The target was an SCP2 domain-containing protein from Actinomadura.

Target sequence: MSAAVSDAHHLTGDLLDRAIVLLEADPQRDRWRSARIGLSETPGPDLLLVVDRGTVRRAGDGQDGADLKQIRIVGTADEWKPILAGLHGGLHRAWRYHLLRFEGDSVALLDLWKTIWRLGDALADAYRRN

Starting antibody Fv, numbered sequentially along each chain: VH: QVQLQESGPGLVAPSQSLSITCTVSGFSLTDYGVNWVRQPPGKGLEWLGMILHKGTTYYNSALKSRLSISKDNSKSQVFLKMNSLHTDDTARYYCARDFKYGGFYWGQGTTVTVSS VL: DIVLTQSPASLSASVGETVTITCRASGNIIEILAWYQQKQGKSPQLLVYYADSLADGVPSRFSGSGSGTQYSLKINSLQPDDFGSYYCQHEFDTPLTFGGGTKLEIK

All structures and outcomes here were computed, and none was measured in an assay.

## Trial 1

We began with heavy Tyr101Arg. The tyrosine lay against target Asp121 and hydrogen-bonded to Asp125. The swap was predicted to improve binding, and it became the current lead. Arginine kept the Asp121 contact and formed a salt bridge with Asp125. A positive charge probably suited this acidic patch, despite target Arg128 nearby.

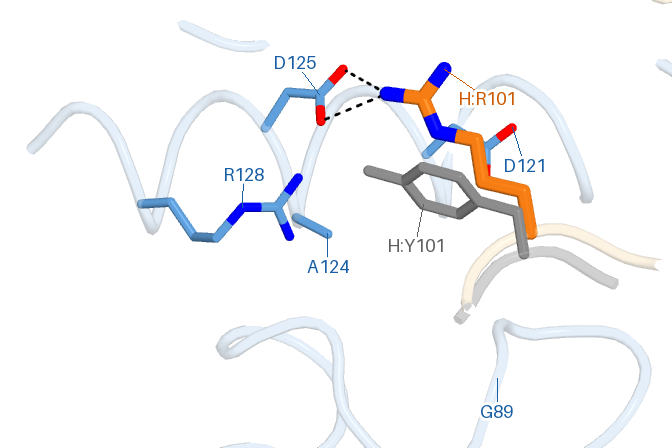
Heavy Tyr101Arg by target Asp121, Asp125 and Arg128, with the old side chain gray, the new one orange and the target blue. The close-ups each come from a single predicted structure, whose polar contacts are dashed; some don't hold up in repeat predictions, and the text doesn't count them.

## Trial 2

Next came heavy Asp98Trp with light Glu91Ser and Leu96Ile. Both acids formed salt bridges with target Arg93, while the leucine grazed Arg96 and Tyr97. Bearing these swaps, the binder was predicted to bind far less strongly. It could not be placed reliably. Removing both partners of Arg93 was a plausible cause, though untested alone.

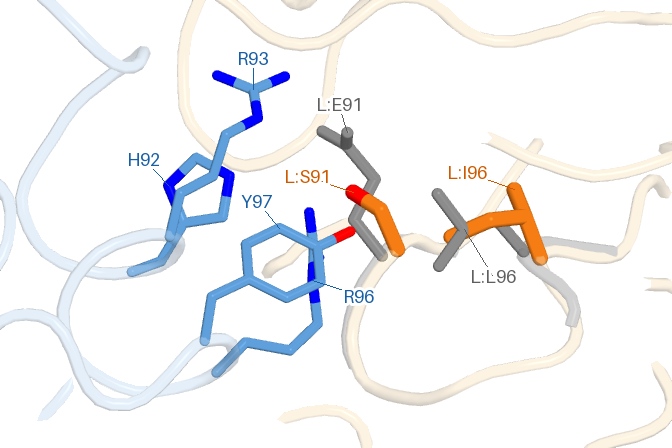
Light Glu91Ser and Leu96Ile, laid onto the earlier pose, near target Arg93, Arg96 and Tyr97.

## Trial 3

Light Leu96Trp enlarged that same leucine beside target Arg96 and Tyr97. The computed verdict was much weaker binding than the current lead's. Tryptophan rested on Tyr97, but light Ile30 lost target Leu110 and light Tyr50 lost its packing on His92. Perhaps the bulky ring disturbed the surrounding fit.

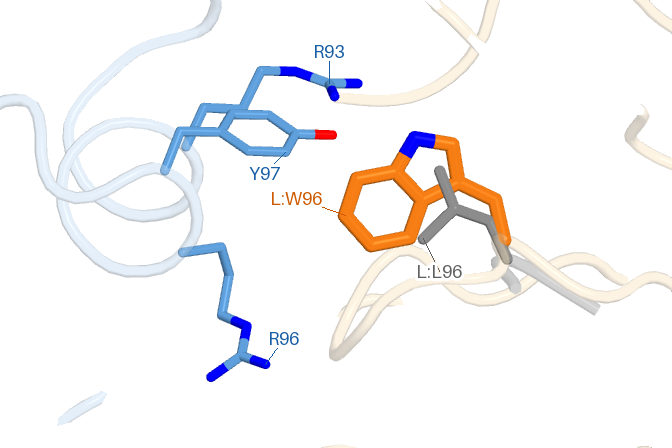
Light Leu96Trp near target Arg93, Arg96 and Tyr97.

## Trial 4

Heavy Gly33Phe, Thr56Arg and Lys100His came together. Gly33 and Thr56 had no steady contacts, while Lys100 made a backbone hydrogen bond with target Gly90 and sat near Arg128. For this variant, predicted affinity improved, and all three swaps entered the current lead.

Phe33 nestled against target His88, Arg93 and Tyr97, whereas Arg56 and His100 only brushed the surface. Filling empty space and easing repulsion from Arg128 could both have helped.

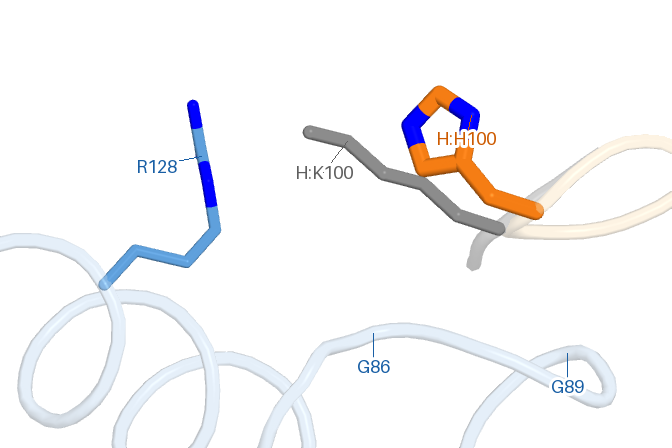
Heavy Lys100His near target Gly86, Gly89 and Arg128.

## Trial 5

We then had heavy His53Leu with light Glu31Ile and Tyr50Met. His53 touched target His88 and Leu99, Glu31 met Trp113 and paired with Lys114, and Tyr50 lay against His92 and Trp117. These swaps were predicted to weaken binding greatly. No dependable pose emerged, possibly because two rings and a charge disappeared at once.

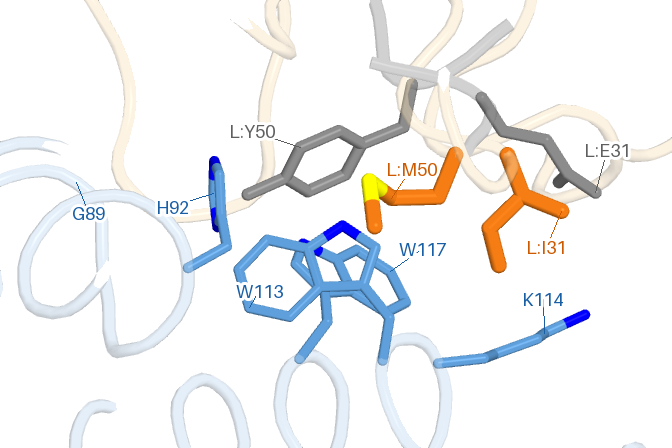
Light Tyr50Met and Glu31Ile near target His92, Lys114 and Trp117.

## Trial 6

Light Ile30Leu, Glu91Trp and Asp93Trp followed. Ile30 touched target Leu110 and Trp113, and the acids paired with Arg93 and Arg96, respectively. With these swaps, the binder was expected to hold the target much less tightly. Its position became uncertain. Bulky neutral rings were probably poor substitutes for the arginines' acidic partners.

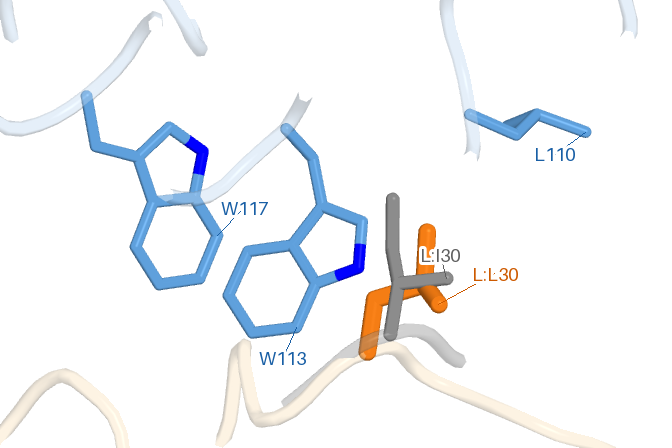
Light Ile30Leu near target Leu110, Trp113 and Trp117.

## Trial 7

Heavy Asp31Tyr changed a CDR-H1 residue that touched target Leu87 and made a backbone hydrogen bond with His88. Predicted binding was about level with the current lead, which we kept. Tyrosine preserved both interactions, suggesting that neither needed the acid.

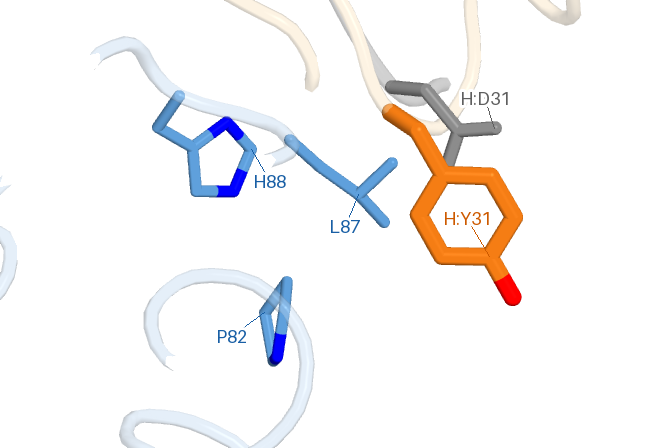
Heavy Asp31Tyr near target Leu87 and His88.

## Trial 8

Here heavy Asp98Glu joined light Glu31Asp and Ile32Phe. Asp98 paired with target Arg93, Glu31 met Trp113 and Lys114, and Ile32 touched His92 and Trp117. The variant's computed affinity rose, making it the current lead.

Glu98 leaned on Arg93 without the salt bridge, Asp31 kept its bridge to Lys114, and Phe32 lay against His92 and Trp113. Heavy Arg101 and light Tyr49 also reached Trp117. Better aromatic packing may have helped, but no swap could claim the credit alone.

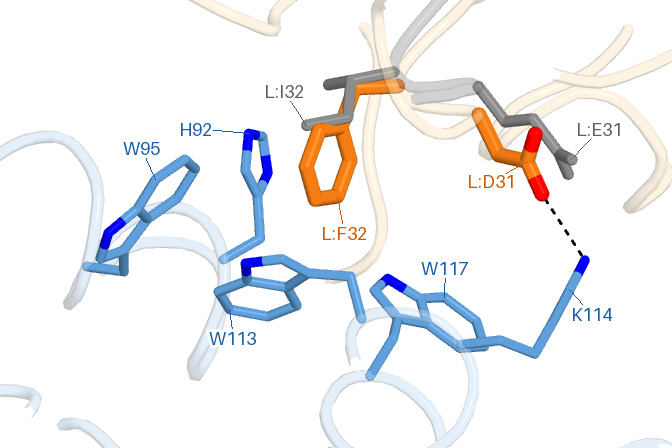
Light Ile32Phe and Glu31Asp near target His92, Trp113, Lys114 and Trp117.

## Trial 9

Light Tyr50Phe removed the hydroxyl from a CDR-L2 ring resting on target Trp117. It was predicted to have essentially no effect on binding and was not carried forward. Phenylalanine still met Trp117 and also touched Lys114, so the hydroxyl appeared dispensable.

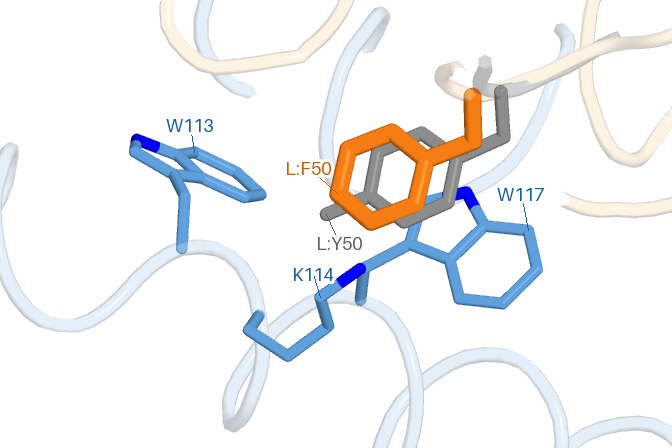
Light Tyr50Phe near target Lys114 and Trp117.

## Trial 10

Light Ile30Phe, Glu91Asp and Phe92Trp were combined. Ile30 touched target Trp113, Glu91 engaged His92 and Arg93, and Phe92 met Trp95 and Arg96. Carrying these swaps, the binder was modelled as binding less strongly.

Phe30 contacted Leu110, Asp91 kept the Arg93 salt bridge, and Trp92 spread across His92, Trp95, Leu110 and Trp113. However, heavy Arg101 and light Tyr49 lost Trp117, perhaps because the larger rings shifted the fit.

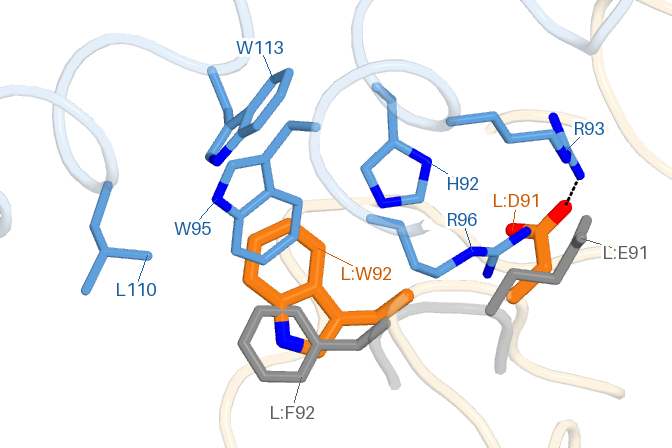
Light Phe92Trp and Glu91Asp near target His92, Arg93, Trp95 and Trp113.

## Trial 11

Light Asp31Ile, Phe92Trp and Leu96Trp came next. Asp31 paired with target Lys114, Phe92 met Trp95 and Arg96, and Leu96 skimmed Tyr97. The prediction was for far weaker binding than the current lead's. There was no trustworthy pose, and either the lost charge or the added bulk could have been responsible.

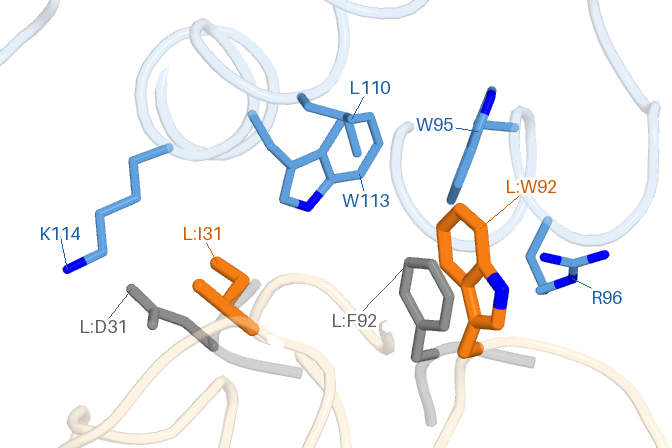
Light Phe92Trp and Asp31Ile near target Trp95, Trp113 and Lys114.

## Trial 12

Light Leu96Trp returned alone, on the current lead, where the leucine only grazed target Tyr97. Predicted affinity declined sharply. Tryptophan again lay against Tyr97, and this time heavy His53 lost target Leu99. The contacts hardly explained so large a drop, though crowding between the heavy and light chains was conceivable.

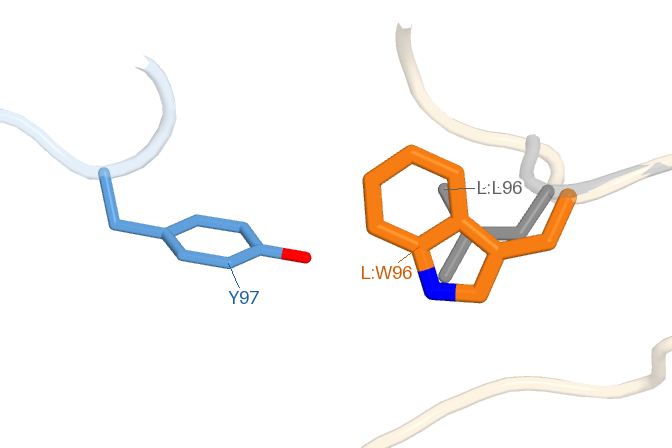
Light Leu96Trp beside target Tyr97.

## Trial 13

Heavy Phe33Gly removed the ring lying against target His88, Arg93 and Tyr97. This swap was predicted to weaken binding substantially. Glycine made no steady contact, and light Asp93 lost target Arg96. Heavy Glu98 gained salt bridges to Arg93 and Arg96, but these apparently could not replace the ring's packing. This isolated Phe33 as an important contributor to the current lead.

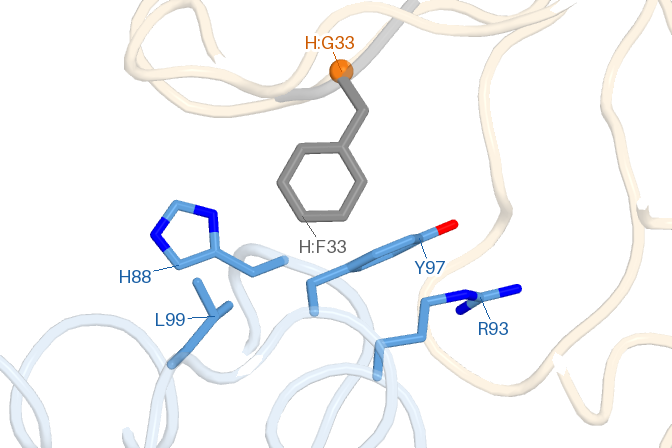
Heavy Phe33Gly near target His88, Arg93 and Tyr97.

## Trial 14

Heavy Met50Glu and Gly102Glu accompanied light Asp93Tyr. Met50 rested on target Tyr97, Gly102 brushed Arg93, and Asp93 paired with Arg96. So altered, the binder was expected to bind far less strongly.

Glu50 hydrogen-bonded to Tyr97, Glu102 found no steady partner, and Tyr93 touched Arg96 without a salt bridge. Adding unpaired charges while removing a paired one was probably costly.

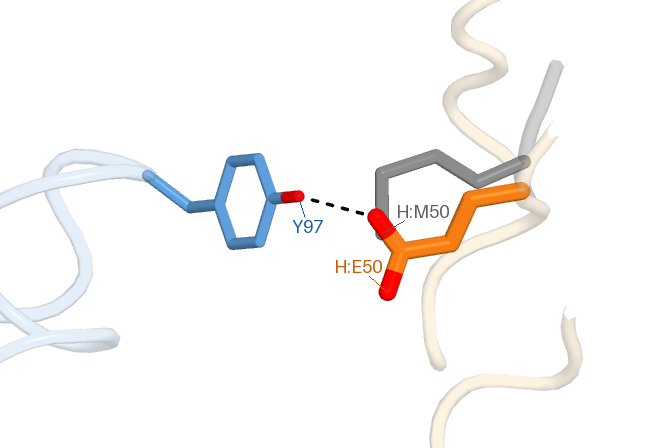
Heavy Met50Glu beside target Tyr97.

## Trial 15

Heavy Tyr58Trp, Phe99His and Gly103Val were tried together. Tyr58 lay on target Tyr97, Phe99 made a backbone hydrogen bond with Arg93, and Gly103 grazed that arginine. Computed binding fell well below the current lead's.

Trp58 kept Tyr97, but His99 lost the hydrogen bond and Val103 had no steady contact. Heavy Arg101 also lost target Trp117, so CDR-H3 may have been reshaped.

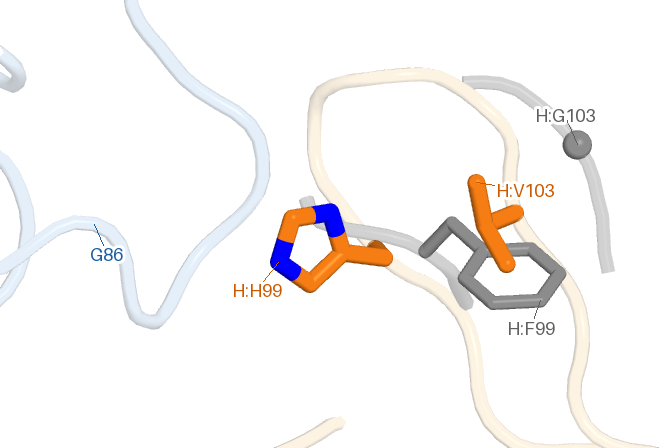
Heavy Phe99His and Gly103Val near target Gly86.

## Trial 16

Heavy Gly102Ala came with light Phe32Ile and Asp93Leu. Gly102 skimmed target Arg93, Phe32 touched His92 and Trp113, and Asp93 paired with Arg96. For this variant, predicted affinity declined.

Ala102 made only slight contact, Ile32 traded Trp113 for Trp117, and Leu93 merely brushed Arg96. Losing the ring, the salt bridge or both could have accounted for it.

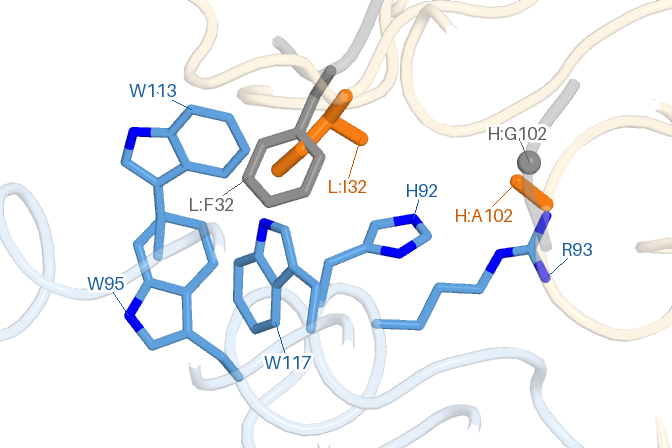
Light Phe32Ile and heavy Gly102Ala near target His92, Arg93, Trp113 and Trp117.

## What the predictions favored

The best design was the one from trial 8, with a confidently modelled interface and far stronger predicted binding than the start. It carried heavy Gly33Phe, Thr56Arg, Asp98Glu, Lys100His and Tyr101Arg, plus light Glu31Asp and Ile32Phe.

Final sequence: VH: QVQLQESGPGLVAPSQSLSITCTVSGFSLTDYFVNWVRQPPGKGLEWLGMILHKGRTYYNSALKSRLSISKDNSKSQVFLKMNSLHTDDTARYYCAREFHRGGFYWGQGTTVTVSS VL: DIVLTQSPASLSASVGETVTITCRASGNIIDFLAWYQQKQGKSPQLLVYYADSLADGVPSRFSGSGSGTQYSLKINSLQPDDFGSYYCQHEFDTPLTFGGGTKLEIK

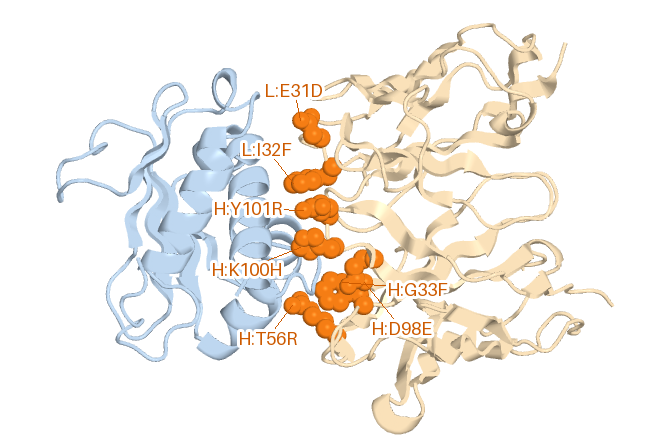
The final complex, with the target pale blue, the binder pale orange and side chains that differ from the start as orange spheres.

The clearest preferences were for an aromatic ring at heavy 33, against target His88, Arg93 and Tyr97, and arginine at heavy 101, facing Asp121 and Asp125. On less direct evidence, the predictions favored acids at light 31, 91 and 93, opposite target Lys114, Arg93 and Arg96, and an acid at heavy 98 beside Arg93. Rings at light 32, 50 and 92 covered the target's His92, Trp95, Trp113 and Trp117. Heavy 31 tolerated tyrosine, and light 50 phenylalanine.

The predictions argued against tryptophan at light 96, and against combinations that stripped those acids or replaced the glycines at heavy 102 and 103. Overall, they favored matching the target's charges and filling the gap at heavy 33, while giving little reward for extra bulk elsewhere.